# Fitting a nanobody to an ArsR-type helix-turn-helix domain

How does a small protein grip a surface where acidic and basic side chains, hydrophobic patches and polar loops lie close together? Any polar group it covers gives up water and needs a partner in return. That was the problem posed by our target, an HTH arsR-type domain-containing protein. All structures and binding changes here were predicted by a computational model, and none was observed in an experiment.

Target sequence: MSIMQIASALSSETRLKLIRIISNNQLSAVEAFKIYNKTYNEKKHRETIYRELEILVKSNILNKSYLKNKKKIVYELVSEKIIFDLLKNQIEFKKR

Starting nanobody: EVQLVESGGGLVQAGGSLRLSCVASGITLAGNVLAWYRQPPGNERDWVATINDGGAAYADSVKGRFTVSRDNAKNTLYLQMNSLEPEDTATYYCWDVDADIWGQGTLVTVSS

The two are predicted to dock like this:
């Protein structure tokens, strides 16, 4: 996972807002969509929010998993902190 | 009939604490995504906190001061508000995100 890939994924106001909404929760795409539009007073389409969430999954910022007790797919934050070591060209995902 | 009813609002001095309740009738809160929002006078509703089975999320402005929780046996959502500031003055609403049902709101006023 390159610094450029992660930086690109984070270079979106919509994706940063989605990260804040998800925080320490596990939300489905529909729940994230509802909360996003209500929180920011926007009219994003459901498919737009889904696409933004999938970009964050591909960049390892979010994890996608199946929640058996709710029988739904949810998104959750992989780590709260990402450390860029610019001299070593390295990235560290810091778990709490 | 499905209702969410907030209570526990009132006048409190800065630095004080309040506990808000949101009691549901006609719907079960357990298993749902629930949220608190607030509407300061003359402004739009702002997100405060979200809770589900996996955990809770908070707006930056309330993190560390507010705690959302629920009691499934009482079908009640709570918001514990500590270290209140005048900027916390607002009408507070609960929202069952899955059912798309809102409460009527309860007014919190924080004086200097």
């Amino acid at each position: 996972m390159s610094i450029m890939q992660i930086a690109s994924a984070l270079s979106s106001e919509t994706r940063l807002k989605l990260i804040r909404i998800i925080s320490n929760n596990q939300l489905s795409a529909v729940e994230a969509f509802k909360i996003y539009n209500k929180t920011y007073n926007e009219k994003k389409h459901r498919e737009t929010i889904y696409r933004e969430l999938e970009i964050l999954v591909k960049s390892n910022i979010l994890n996608k998993s199946y929640l058996k007790n709710k029988k739904k797919i949810v998104y959750e934050l992989v780590s709260e902190k990402i450390i860029f070591d610019l001299l070593k060209n390295q990235i560290e995902f810091k778990k709490r | 009939e499905v209702q969410l009813v907030e209570s526990g609002g009132g006048l409190v001095q800065a630095g004080g604490s309040l506990r808000l309740s949101c009691v549901a009738s006609g719907i079960t809160l357990a298993g749902n995504v629930l949220a608190w929002y607030r509407q300061p006078p003359g402004n739009e509703r702002d997100w405060v906190a979200t809770i589900n089975d996996g955990g809770a999320a908070y707006a930056d402005s309330v993190k560390g001061r507010f705690t959302v929780s629920r009691d499934n046996a009482k079908n009640t959502l709570y918001l514990q508000m500590n270290s209140l500031e005048p900027e916390d003055t607002a009408t507070y609403y609960c929202w069952d995100v899955d059912a798309d049902i809102w409460g009527q709101g309860t007014l919190v006023t924080v004086s200097s």

Residues are numbered sequentially along each chain, without an antibody numbering scheme.

In the starting model, the nanobody's W95, V97, Y37, W47 and W102 lay against a target helix carrying K34, I35, K38 and T39. CDR2 met the target's N25–Q26 loop, and CDR1 reached its K70. Each round was compared with the parent sequence, the best design up to that point. All substitutions were in the nanobody.

## Round 1: V33->I

V33->I, in CDR1, ranked lower than the parent sequence. The valine had rested against the target's L27 and E31, and with isoleucine the model found no reliable binding arrangement. The extra carbon may have been too much beside the charged glutamate.

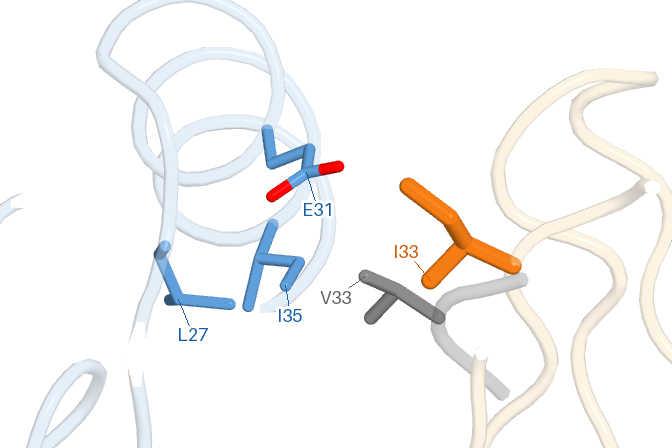
V33->I near target L27, E31 and I35, with the old side chain in gray, the new one in orange and target residues in blue. Only one of the repeated predictions is pictured each time, with dashes for its possible hydrogen bonds; the text follows the consensus of the predictions, so the two can differ.

## Round 2: D53->N

In CDR2, D53->N was predicted to be harmless. Acid and amide alike only grazed the target's K70, although the nanobody's G31 lost its backbone hydrogen bond to K70 and its T50 gained one to target N25. The charge at position 53 seemed to matter little here, and the parent sequence stayed.

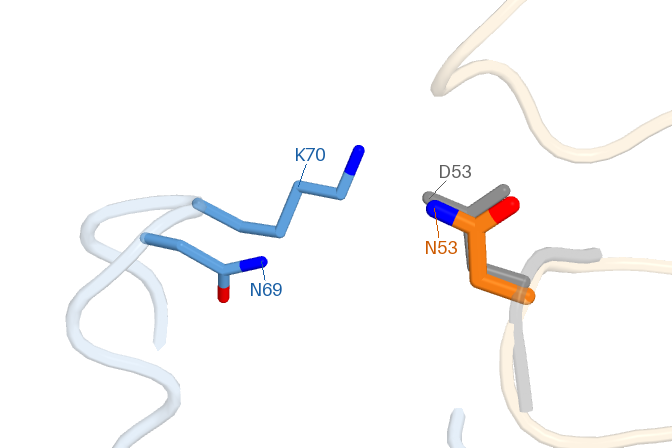
D53->N beside target N69 and K70.

## Round 3: N52->F and D53->W

Together, the CDR2 substitutions N52->F and D53->W had a strongly negative predicted effect. N52 had touched the target's N25 and hydrogen-bonded to the backbone of Q26, a bond that a phenylalanine side chain cannot make. With no dependable model of the complex, that loss could not be separated from the added bulk of tryptophan.

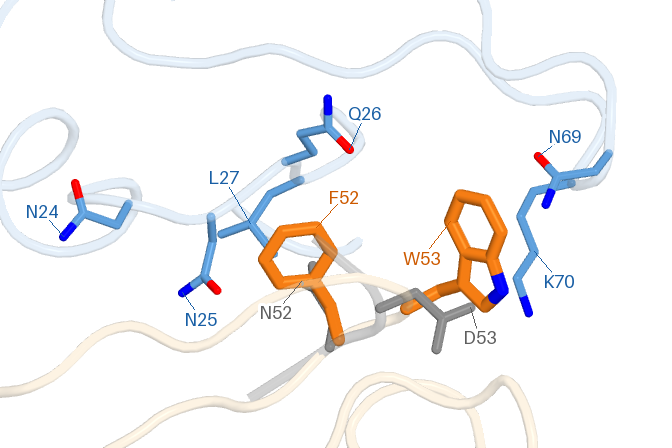
N52->F and D53->W with target N24 to L27, N69 and K70.

## Round 4: T50->R and D53->Y

Another CDR2 pair, T50->R and D53->Y, underperformed badly in silico. T50 had sat at the edge of contact with target N25 and I35, and D53 with K70. The variant's placement was uncertain. A long, charged arginine might have crowded the interface, but this round alone could not assign the blame.

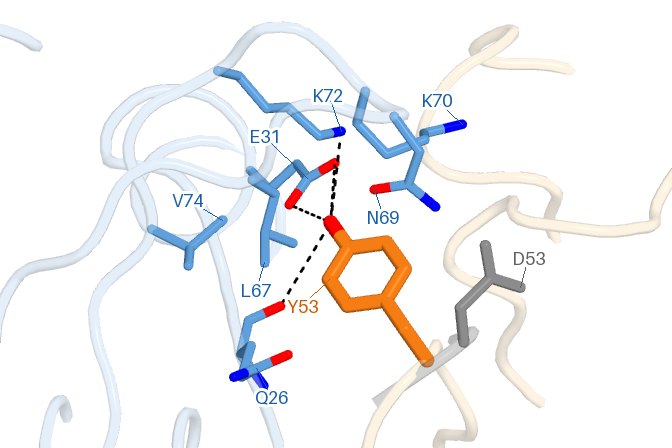
D53->Y among target residues including L67, N69 and K70.

## Round 5: N52->L

With N52->L alone, the modelled interaction got weaker, and no convincing binding geometry emerged. Leucine is close to asparagine in size but cannot offer a side-chain hydrogen bond to the target's Q26 backbone. That suggested the amide itself was valuable.

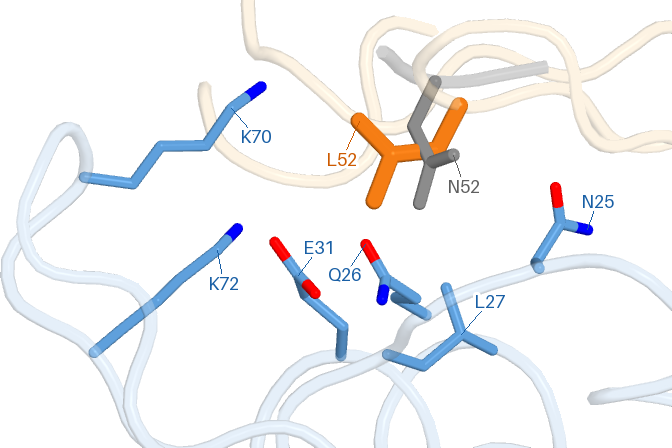
N52->L near target N25, Q26 and L27.

## Round 6: G31->S

G31->S, in CDR1, left the ranking essentially unchanged. The glycine's backbone hydrogen bond to target K70 gave way to a glancing contact from serine. That bond was apparently dispensable, but the serine brought no advantage and was not kept.

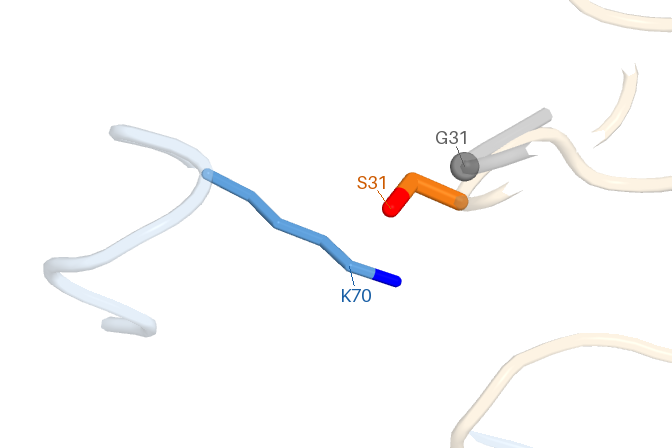
G31->S beside target K70.

## Round 7: G54->T

The predicted effect of G54->T, in CDR2, was neutral. Glycine had hardly reached target N24 and Q26, whereas threonine leaned on Q26 and hydrogen-bonded to its backbone. The new contacts may only have repaid the cost of displacing water, and the parent sequence stood.

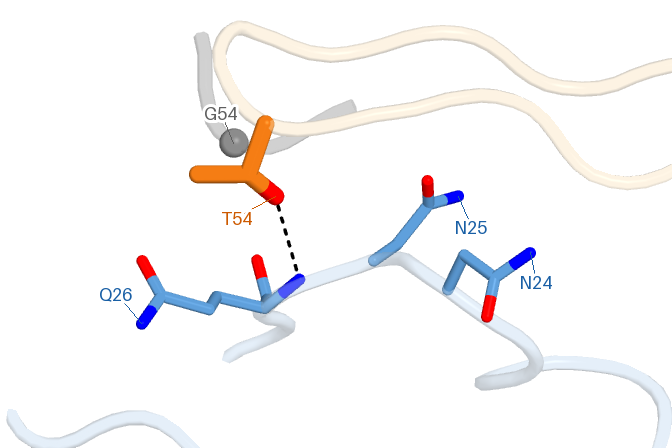
G54->T next to target N24, N25 and Q26.

## Round 8: V33->I and A56->S

Combining V33->I with A56->S in CDR2 was predicted to be harmful. V33 had contacted target L27 and E31, and the backbone of A56 had bonded to N25, but the variant could not be placed reliably. Since isoleucine alone had already ranked lower, we learned little about the serine.

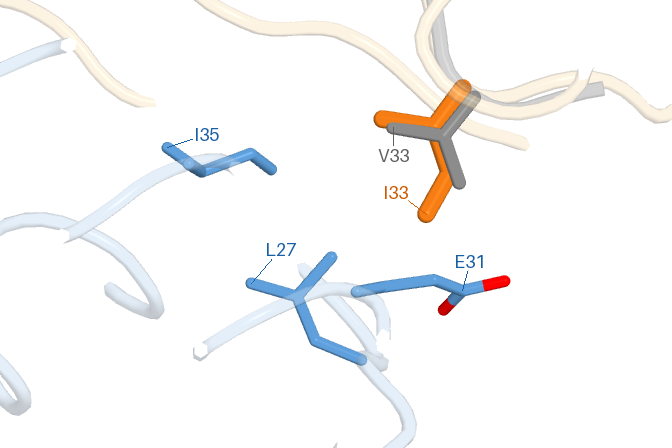
V33->I with target L27, E31 and I35.

## Round 9: D53->Y and A56->M

D53->Y with A56->M ranked level with the parent sequence. Tyrosine settled against target L67 and K70, where aspartate had made little contact, and methionine preserved the backbone bond to N25, which needs no particular side chain. Neither was kept, but the tolerance of tyrosine here pointed to T50->R as the likelier problem in round 4.

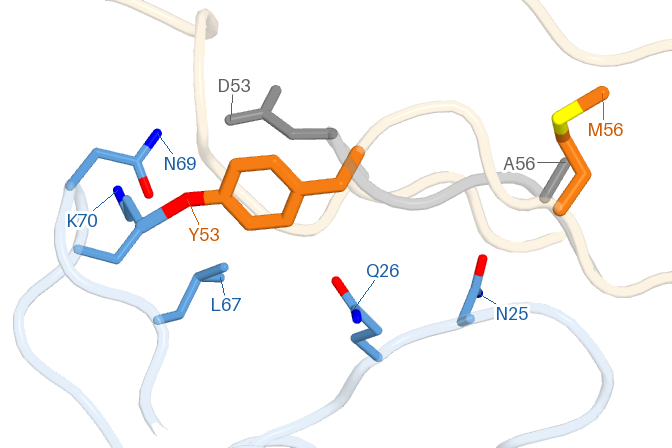
D53->Y and A56->M with target N25, Q26, L67, N69 and K70.

## Round 10: N52->Y and D53->I

The modelled interaction became much weaker with N52->Y and D53->I, and the complex had no trustworthy structure. The amide that had bonded to the target's Q26 backbone was gone, along with the acid near K70. Position 53 had accepted other residues, so suspicion fell on position 52, though neither substitution was tested alone.

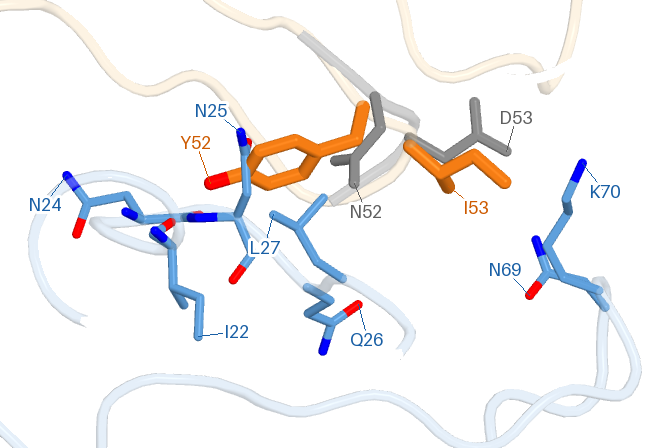
N52->Y and D53->I, laid onto the earlier design's pose, near target N24 to L27 and K70.

## Round 11: A57->P

A57->P, in CDR2, proved harmless in silico. Alanine had skimmed target residues I21 to N25, and proline nestled against S23 and N25. Elsewhere, the nanobody's G55 gained a backbone bond to N25, and its D98 came against target E31. The compact ring evidently fitted, but it did not displace the parent sequence.

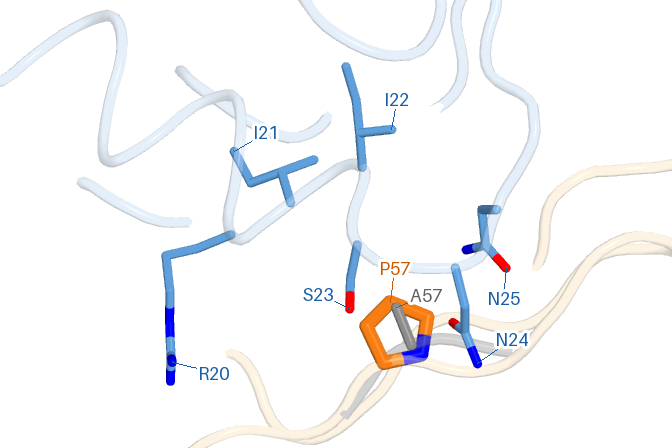
A57->P along target R20 to N25.

## Round 12: D98->N

D98->N, in CDR3, outperformed the parent sequence in silico. The aspartate had held a negative charge close to the target's E31, whereas asparagine hydrogen-bonded to that glutamate. A likely repulsion had thus become an attraction with almost no change in shape. This variant became the parent sequence.

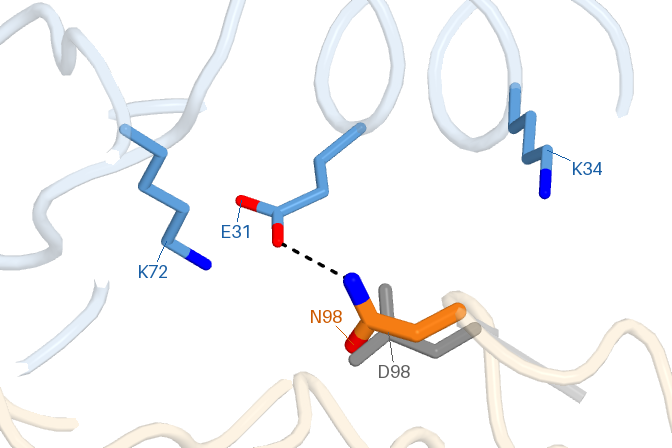
D98->N near target E31, K34 and K72.

## Round 13: G31->D and A56->S

G31->D together with A56->S had a positive predicted effect, and both were carried forward. At position 31, the backbone bond to target K70 was replaced by a salt bridge. S56 lost alanine's backbone bond to target N25 and only brushed N24 and N25, but the nanobody's G55 picked up such a bond, and its N52 switched from touching N25 to hydrogen-bonding with it. The salt bridge was an attractive explanation, yet neither substitution was isolated.

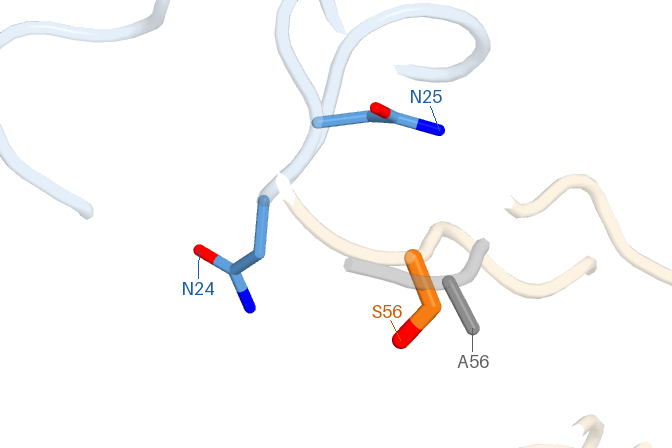
A56->S beside target N24 and N25.

## Round 14: A30->G

A30->G, in CDR1, made no appreciable difference to predicted binding. Neither residue held a lasting contact with the target, which probably explained the indifference. The nanobody's D31 came to rest against K70 and its T50 gained a backbone bond to N25, but the parent sequence was retained.

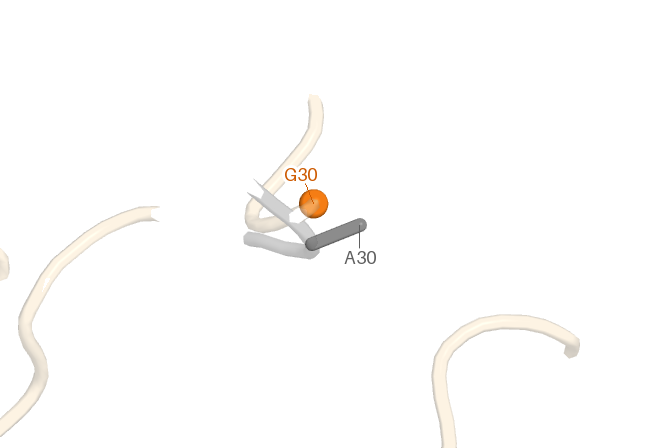
A30->G, with no target residue close enough to be drawn.

## Round 15: A57->Y

A57->Y ranked far lower than the parent sequence, and the model could not settle on a bound arrangement. Alanine had lain just within reach of target I21 to N25. Since proline had been tolerated earlier, the space probably admitted a compact residue but not a large aromatic one.

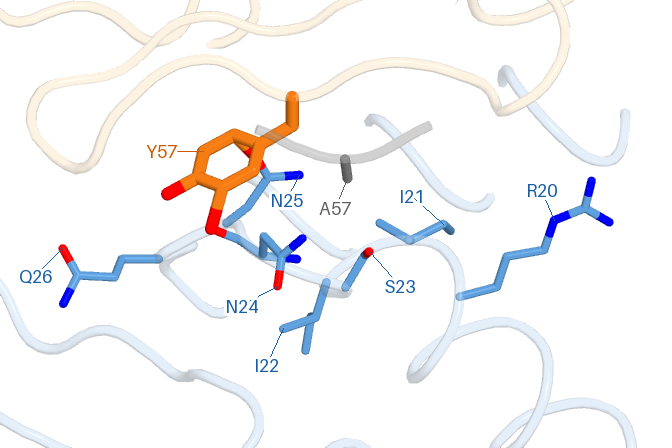
A57->Y against target R20 to Q26.

## Round 16: N98->H

N98->H was predicted to be harmless, with no net gain, so asparagine stayed. Histidine kept the hydrogen bond to target E31 and also lay against it. The nanobody's A30 gained a backbone bond to K70 and its D100 a salt bridge to K38, while V33 lost contact with L27 and V97 its backbone bond to K34. Either hydrogen-bond donor seemed to serve at position 98.

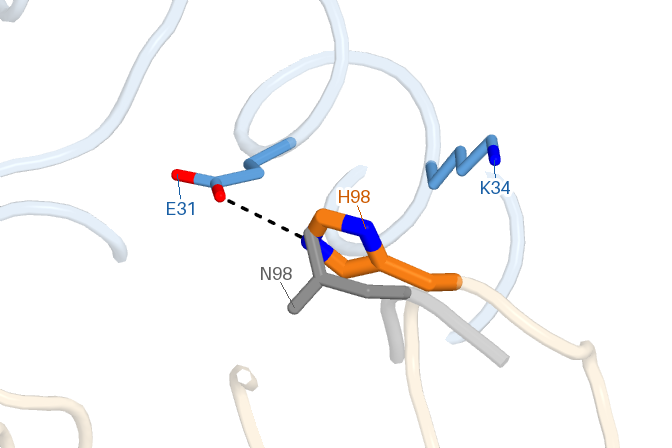
N98->H near target E31 and K34.

## Round 17: N52->Y and N98->L

For N52->Y with N98->L, the predicted effect was severely negative, and the binding geometry was left in doubt. N52 had hydrogen-bonded to target N25 and the Q26 backbone, and N98 to E31. Removing both amides plausibly cost polar anchors in both CDR2 and CDR3, but their shares could not be separated.

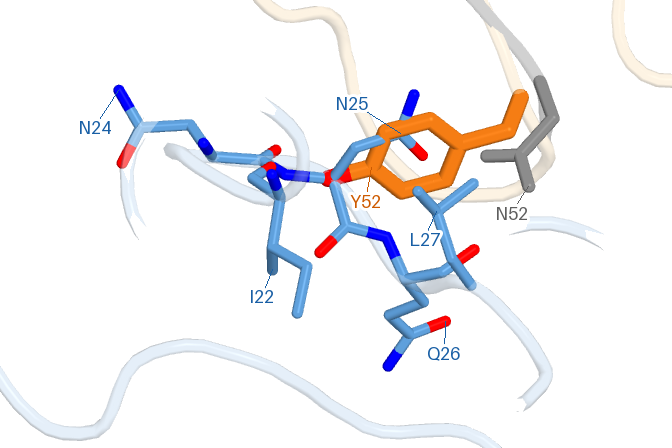
N52->Y, laid onto the earlier design's pose, near target I22 and N24 to L27.

## Round 18: V33->T

With V33->T, the modelled interaction got much stronger, and this variant became the parent sequence. Valine had touched target L27 and E31. Threonine no longer leaned on L27, but it stayed against E31 and hydrogen-bonded to it. Swapping a methyl for a hydroxyl probably gave the covered carboxylate a partner that neither valine nor the larger isoleucine could supply.

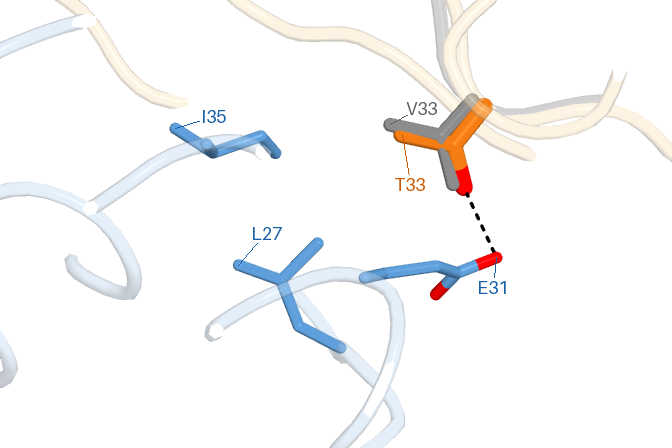
V33->T with target L27, E31 and I35.

## Round 19: G55->T

In CDR2, G55->T was predicted to be very harmful and was discarded. Glycine had bonded to target N25 through its backbone. Threonine both hydrogen-bonded to N25 and pressed against it, while the nanobody's T50 and S56 gained backbone bonds to the same residue. These contacts did not explain the drop. Perhaps the loop needed a backbone conformation that glycine adopts more easily.

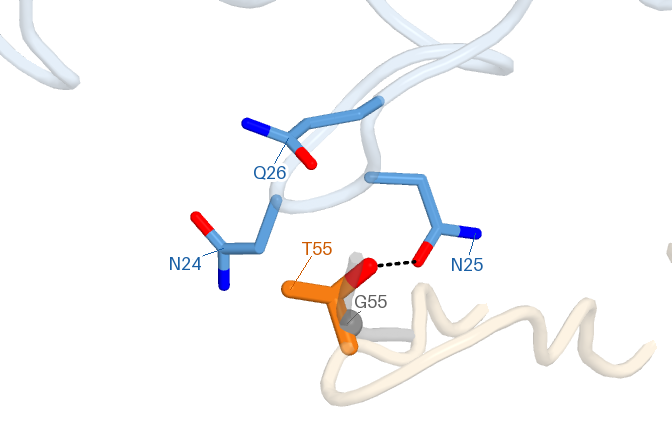
G55->T beside target N24, N25 and Q26.

## What this target wants from a binder

The best design overall came from round 18 and carried G31->D, V33->T, A56->S and D98->N. It ranked far higher than the starting nanobody, and its interface was predicted with confidence.

Final nanobody: EVQLVESGGGLVQAGGSLRLSCVASGITLADNTLAWYRQPPGNERDWVATINDGGSAYADSVKGRFTVSRDNAKNTLYLQMNSLEPEDTATYYCWDVNADIWGQGTLVTVSS

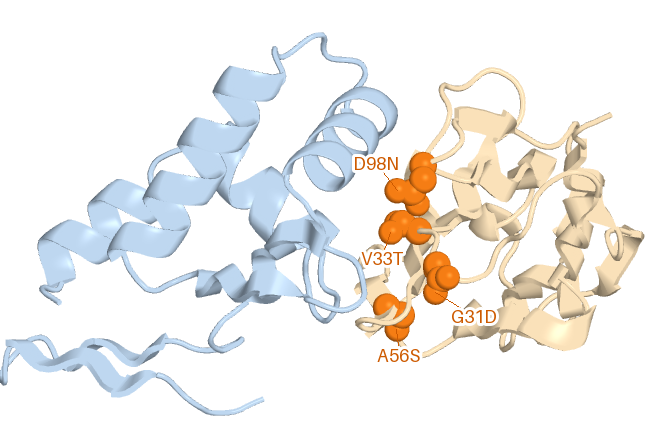
The final complex, with the target in pale blue, the nanobody in pale orange and the side chains that differ from the start as orange spheres.

The predictions favored hydrogen-bond donors facing the target's E31: a small threonine at nanobody position 33, and asparagine or histidine at 98. Near target K70, they were consistent with acidic partners. D31 and D53 both formed salt bridges there in the final model, although D31 was never tested alone and D53 had been replaceable earlier.

Along the target's N24–Q26 loop, the predictions favored a compact CDR2, with asparagine at 52 to bond to the Q26 backbone, glycine at 55 and a small residue at 57. The nanobody's W95, V97, Y37, W47 and W102 covered the target's K34–T39 helix throughout the change from starting to final design, and its E44 bonded to target N41. These were never varied, so their importance was inferred from contacts alone.

The predictions argued against an acid at 98, more hydrophobic bulk at 33, hydrophobic or aromatic replacements at 52, threonine at 55, tyrosine at 57 and probably arginine at 50. Extra contacts alone did not raise the ranking. The clearest predicted gains came from keeping a side chain's shape while matching its chemistry to the target group in front of it.